Antibody mutations at the helical face of a phage tail assembly chaperone-like protein

A tyrosine on a helix, about one turn from an aspartate, marked the middle of this site. The target was a phage tail assembly chaperone-like domain-containing protein from Gammaproteobacteria, and the binder was an antibody Fv. All structures and outcomes here were computed, with no binding experiments behind them.

Target sequence: MTVYQTEEMIVQSKWGDVRYARAILLKQADEMVNIANDKGEDSALFRQYRQSLRDIPQTYDNPDDIIWPAKPTL

Starting design: VH: QVQLVQSGAEVQKPGASVKVSCKASGYPIHVNYINWVRQATGQGLEWMGWMNLHWGIEGYAQKFQGRVTLTRNTSISTAYMELTSLRSEDTAVYYCATPGQYDGEYGNYFAYWGQGTLVTVSS VL: DIQLTQSPSSLSASVGDSVTITCRASQGIGNDLAWYQQRPGKVPEVLIYAASTLQSGVPSRFSGSGSGTDFTLTISSLQPEDVATYYCQKEDLGTVTFGQGTRLEIK

The two are predicted to dock like this:
Amino acid sequence: MTVYQTEEMIVQSKWGDVRYARAILLKQADEMVNIANDKGEDSALFRQYRQSLRDIPQTYDNPDDIIWPAKPTL
Amino acid sequence: QVQLVQSGAEVQKPGASVKVSCKASGYPIHVNYINWVRQATGQGLEWMGWMNLHWGIEGYAQKFQGRVTLTRNTSISTAYMELTSLRSEDTAVYYCATPGQYDGEYGNYFAYWGQGTLVTVSS
Amino acid sequence: DIQLTQSPSSLSASVGDSVTITCRASQGIGNDLAWYQQRPGKVPEVLIYAASTLQSGVPSRFSGSGSGTDFTLTISSLQPEDVATYYCQKEDLGTVTFGQGTRLEIK
Repeated sequence: MTVYQTEEMIVQSKWGDVRYARAILLKQADEMVNIANDKGEDSALFRQYRQSLRDIPQTYDNPDDIIWPAKPTL
Repeated sequence: QVQLVQSGAEVQKPGASVKVSCKASGYPIHVNYINWVRQATGQGLEWMGWMNLHWGIEGYAQKFQGRVTLTRNTSISTAYMELTSLRSEDTAVYYCATPGQYDGEYGNYFAYWGQGTLVTVSS
Repeated sequence: DIQLTQSPSSLSASVGDSVTITCRASQGIGNDLAWYQQRPGKVPEVLIYAASTLQSGVPSRFSGSGSGTDFTLTISSLQPEDVATYYCQKEDLGTVTFGQGTRLEIK
């Protein structure tokens, strides 16, 4: 029995992979924003990072083209 | 089915570093996420961190931040875990593991485990 | 940080018994809990995920229940091959927590 994946199935699988990674990074980004706010520090850099993650599905048609935003340090 | 094959046992002295590899294979499922979990002898399971092999993005458990570095080589589907400044309490079996999947969705549980790599840290 | 506390730490039971192992979360986690079996000298294997969903290939004598903070793993009609340590795990995105384990022995 020969099993082939269509191009569409491969792209869908890659978007599943993207959603999983993005969800993890969004949770961490929320934590970074909360930490900065709790310290009374400027959270703008962490909010920009978070927004870049939120925008990935609208910014890219092909998951292979994704340039993941660099995680800011606290 | 997904298979995770790890490098062999290591013996190290305190203060040294160790690097453990985990090669992923299996069809039709493509493994893109590797988690690392360790277990000291007679002790419980302790999560260390995760890495996505395709993009090379990663995260670490707070306990290991600064001592563990996760890397990969995508051409051979291999993840690496390097632990530095080894202490005797780092003696453990180190596992790689990957999340379960159903219909292209990842769960947050580990369905596939490597065979483990014993790292012994002794004077 | 969410902590998982298993009870009992160990137990001893006879073949054919029904045993129950509990896992308590320090705060509510919905149904985001998995159970693992680790037989002596073997790697951990997932038994149950989403609190009550049995992993493919796992015998039906294993069952999971609970939600929120209190979860149970039940093994009905205990078999000799069920000698193992059992772990619960919080199914959390990007942060993983295991219970301390429950060691099961056969009398």

Numbering was sequential along each chain. At the start, the tyrosine, target Y20, touched heavy-chain Y33, Y106 and N108 and light-chain L93. The aspartate, target D17, accepted hydrogen bonds from heavy-chain N32, Y33 and N52. Heavy-chain W50 lay against target I24, heavy-chain W55 and I57 met target W68, and light-chain D92 paired with target K27.

Heavy-chain I57L, in CDR-H2, was predicted to stabilize the complex greatly and became the current lead. Isoleucine had touched only target W68, whereas leucine also reached target L25, so its branching probably suited this hydrophobic patch better. Elsewhere, heavy-chain E105 gained a salt bridge to target R19, and the hydrogen bond from heavy-chain Y33 to the side chain of target D17 gave way to one from heavy-chain Y106.

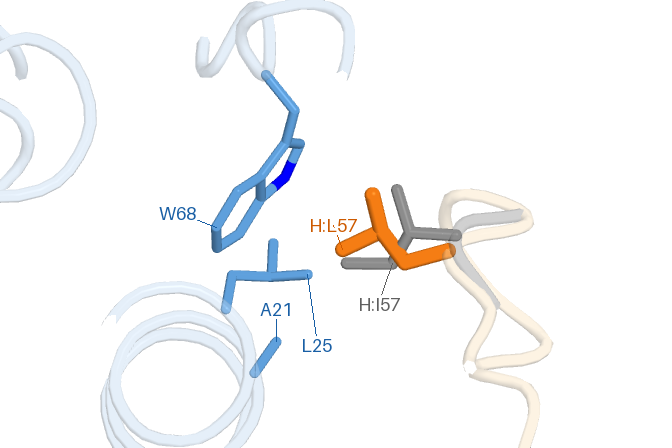
Heavy-chain I57L, with the old side chain gray, the new one orange, and target A21, L25 and W68 blue. These views use one predicted model apiece and draw its polar contacts as dashes; some don't hold up in repeat predictions, and the text doesn't count them.

With heavy-chain Y106D, in CDR-H3, predicted recognition of the target deteriorated sharply. Tyrosine had rested against target D17 and Y20 and hydrogen-bonded to the former, while aspartate held no lasting contact. The antibody shifted and lost the salt bridge to target R19. Lost packing and repulsion from the acidic target D17 were plausible causes.

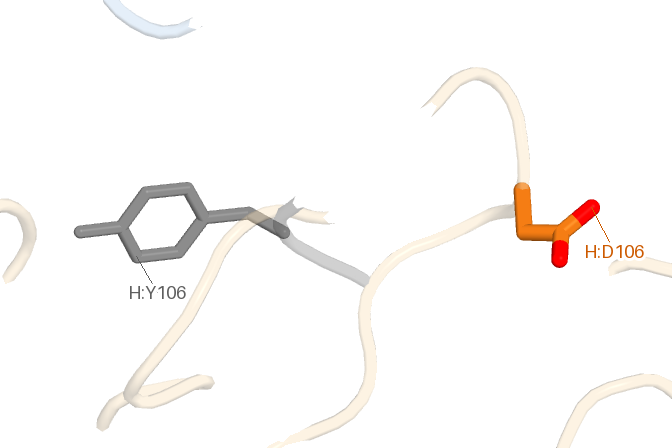
Heavy-chain Y106D, with the old binder superimposed on the new pose.

Heavy-chain H54K + light-chain L93F appeared detrimental to modelled binding and was dropped. Lysine grazed target D17, where histidine had made no steady contact. Phenylalanine kept leucine's packing against target Y20, A23 and I24 but lost the backbone hydrogen bond to target K27. Heavy-chain N32 also let go of target D17. Neither mutation could be blamed alone.

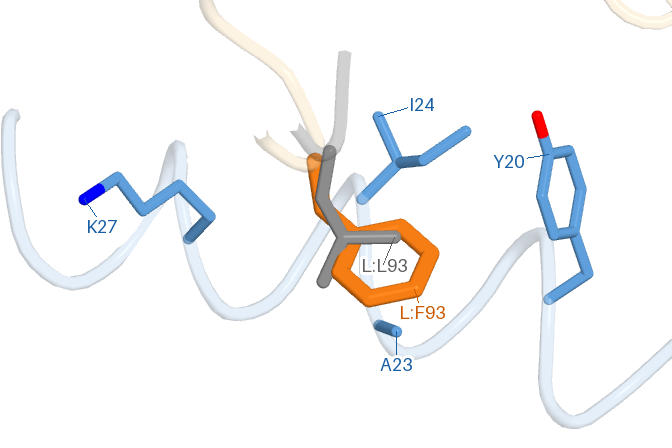
Light-chain L93F beside target Y20, A23, I24 and K27.

The predicted grip of heavy-chain Y33M + light-chain D92W + light-chain L93E was far looser than the current lead's. The antibody could not be placed reliably, so its new contacts were unknown. The old residues had covered the target helix from D17 to K27, and replacing the ring, the salt-bridging acid and the hydrophobic leucine together may have removed too much support.

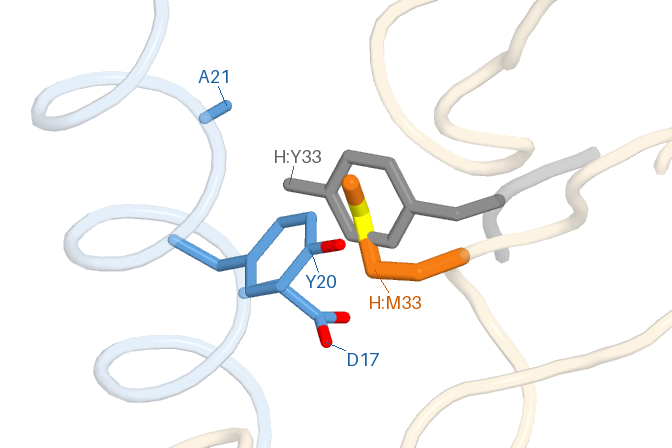
Heavy-chain Y33M beside target D17, Y20 and A21.

Computed affinity after heavy-chain P28R + Y106M stood far below that of the current lead. Heavy-chain position 28 had no steady target contact before or after. Methionine still lay against target Y20 but lost tyrosine's packing and hydrogen bond with target D17, and the salt bridge to target R19 disappeared. This pointed toward Y106M without isolating it.

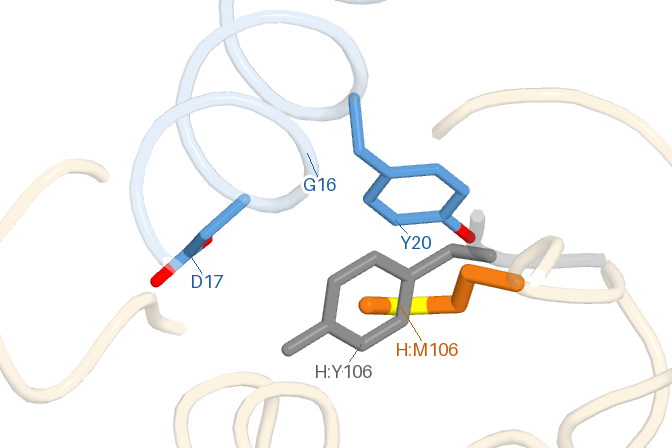
Heavy-chain Y106M near target G16, D17 and Y20.

Heavy-chain Y33W + L57N was predicted to destabilize the complex severely. No dependable bound arrangement emerged. Tryptophan may have been too bulky for tyrosine's place against the helix, and polar asparagine may have been a poor partner for target L25 and W68, but the step could not separate these effects.

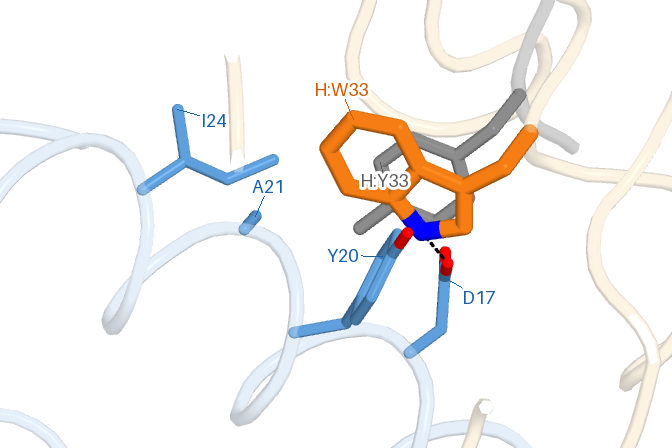
Heavy-chain Y33W near target D17, Y20, A21 and I24.

When heavy-chain Y33R was made alone, predicted recognition deteriorated greatly, again without a trustworthy placement. Although the acidic target D17 was close by, a flexible positive side chain apparently could not replace a ring lying across target D17, Y20 and A21.

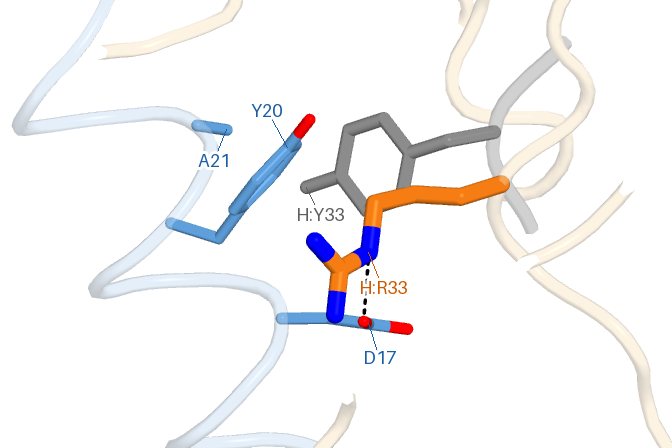
Heavy-chain Y33R with target D17, Y20 and A21.

Heavy-chain Y33F + heavy-chain Q101K + light-chain D92G appeared beneficial to predicted binding, and all three entered the current lead. Phenylalanine kept the ring's packing while giving up tyrosine's hydrogen bonds to the target backbone. Lysine brushed target S13, where glutamine had held no contact. Glycine removed the salt bridge to target K27, which also lost its hydrogen bond to the backbone of light-chain L93. Those polar links seemed dispensable, but the contacts did not explain the gain.

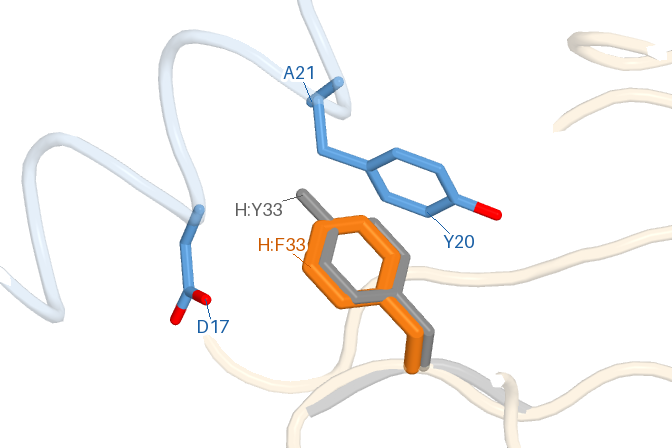
Heavy-chain Y33F with target D17, Y20 and A21.

The modelled grip of heavy-chain F33P loosened greatly. Proline touched target Y20 but no longer D17 or A21. The antibody moved, losing the hydrogen bond from heavy-chain N32 to target D17 and the salt bridge to target R19. The broad aromatic ring had probably helped seat CDR-H1 on the helix.

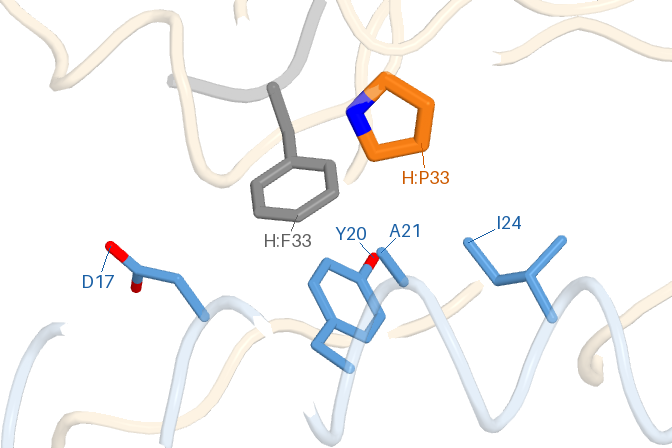
Heavy-chain F33P beside target D17, Y20, A21 and I24.

Expected affinity after heavy-chain V31N stood below that of the current lead. Neither residue touched the target consistently, so the effect was presumably indirect. Heavy-chain N108 lost its hydrogen bond to target Y20, and a new salt bridge between heavy-chain K101 and target D17 apparently did not compensate.

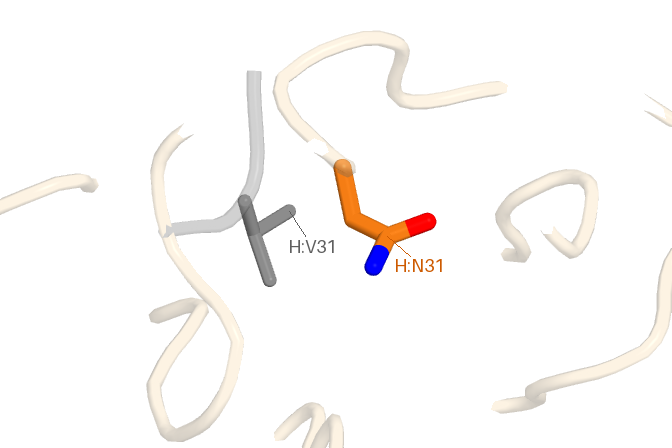
A close view of heavy-chain V31N.

Light-chain G94Y, in CDR-L3, strongly destabilized the computed complex. Glycine had only skimmed target I24, whereas tyrosine packed against target K27, Q28 and E31. The added contacts did not account for the decline, though the loop may have needed glycine's small size or backbone freedom.

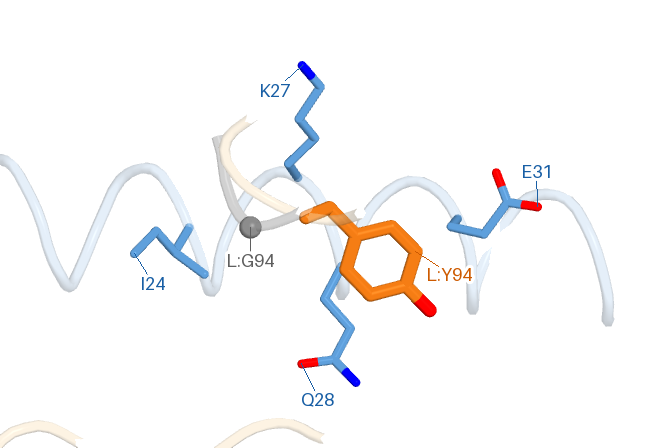
Light-chain G94Y beside target I24, K27, Q28 and E31.

With heavy-chain H30K + N52T, predicted recognition improved, and both mutations joined the current lead. Neither position held a steady target contact just before or after this step. Heavy-chain W55 gained packing against target A21, while heavy-chain P99 left target Y20. The loops may have settled differently, but neither mutation could be credited alone.

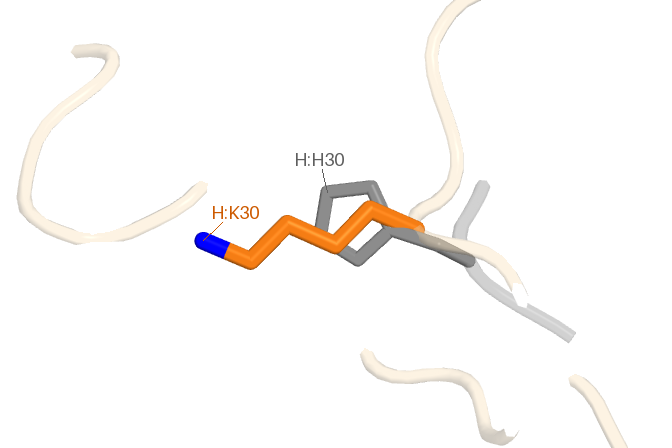
A close view of heavy-chain H30K.

Heavy-chain Y27S + light-chain L93F appeared inconsequential for predicted binding and was not kept. Serine gave up a faint contact with target V3, while phenylalanine retained target Y20, A23 and I24 and added K27. Light-chain position 93 thus seemed able to take a larger hydrophobic residue, at least in this combination.

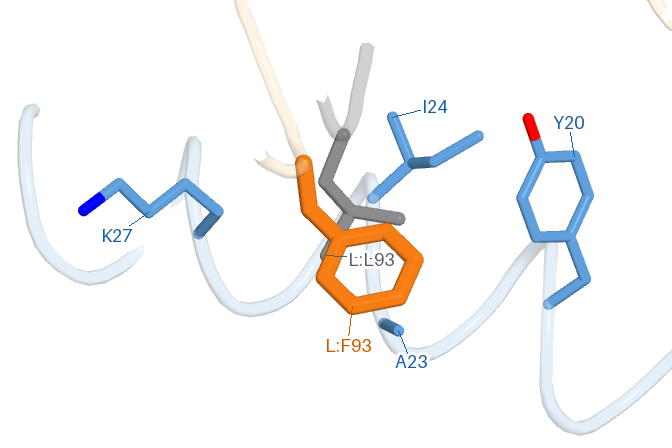
Light-chain L93F with target Y20, A23, I24 and K27.

The predicted grip of heavy-chain Y106L neither tightened nor loosened appreciably, so tyrosine stayed. Leucine packed against both target D17 and Y20, although the hydrogen bond to the former vanished, as did that from the backbone of heavy-chain G107 to the latter. Aspartate and methionine, tried on an earlier lead, had both lost the packing against target D17, suggesting that fit mattered more here than the hydroxyl.

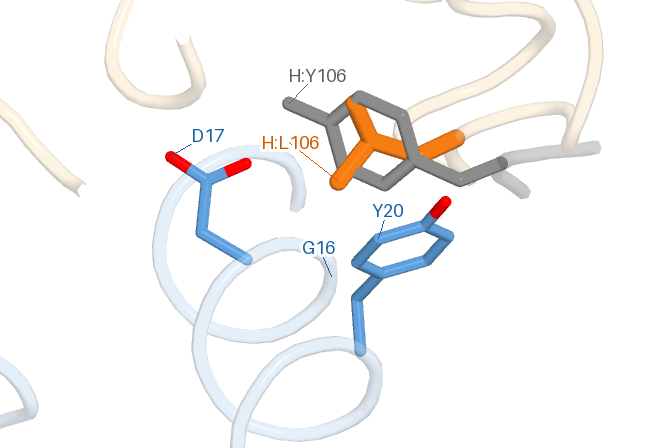
Heavy-chain Y106L near target G16, D17 and Y20.

Computed affinity after heavy-chain F33P + light-chain L93S stood far below that of the current lead, and the antibody's position was uncertain. Proline had already been costly alone. Small, polar serine probably also gave up leucine's cover of target Y20, A23 and I24, though its share remained unknown.

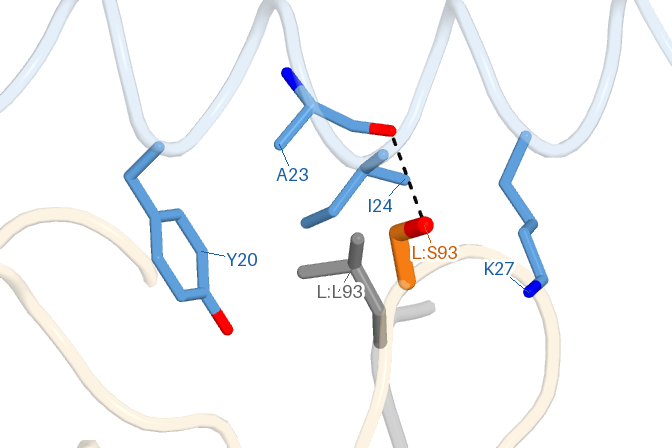
Light-chain L93S near target Y20, A23, I24 and K27.

The best design overall carried heavy-chain H30K + Y33F + N52T + I57L + Q101K and light-chain D92G. It was predicted to bind far better than the start, with a confidently modelled interface.

Final design: VH: QVQLVQSGAEVQKPGASVKVSCKASGYPIKVNFINWVRQATGQGLEWMGWMTLHWGLEGYAQKFQGRVTLTRNTSISTAYMELTSLRSEDTAVYYCATPGKYDGEYGNYFAYWGQGTLVTVSS VL: DIQLTQSPSSLSASVGDSVTITCRASQGIGNDLAWYQQRPGKVPEVLIYAASTLQSGVPSRFSGSGSGTDFTLTISSLQPEDVATYYCQKEGLGTVTFGQGTRLEIK

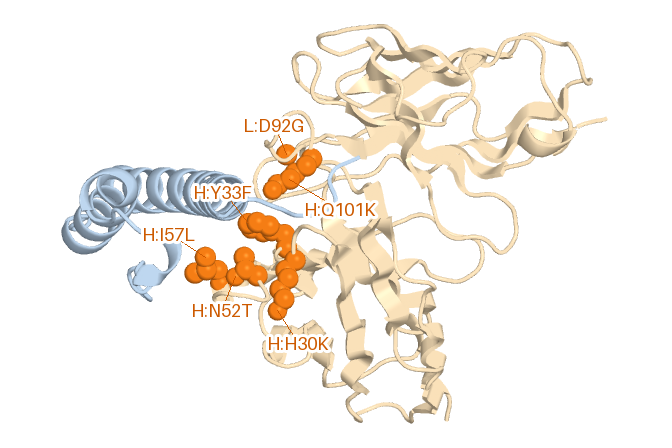
The final complex, with the target pale blue, the binder pale orange and the side chains that differ from the start as orange spheres.

The predictions favored close hydrophobic packing along the target helix from D17 to L25 and onto W68. Heavy-chain position 33 was best served by phenylalanine or tyrosine, and position 57 by leucine spanning target L25 and W68, alongside heavy-chain W50 and W55. Heavy-chain position 106 suited tyrosine or leucine, each covering target D17 and Y20. Light-chain position 93 suited leucine, or possibly phenylalanine, with glycine next to it at 94. Around this core, the best design kept polar links from heavy-chain N32 to target D17, heavy-chain E105 to target R19, and heavy-chain G107 and N108 to target Y20, but needed no salt bridge to target K27.

The predictions disfavored arginine or proline at heavy-chain 33, aspartate at heavy-chain 106, asparagine at heavy-chain 31 and tyrosine at light-chain 94. Methionine or tryptophan at heavy-chain 33, methionine at heavy-chain 106, and polar residues at heavy-chain 57 or light-chain 93 also warranted caution, although they were tried only alongside other mutations.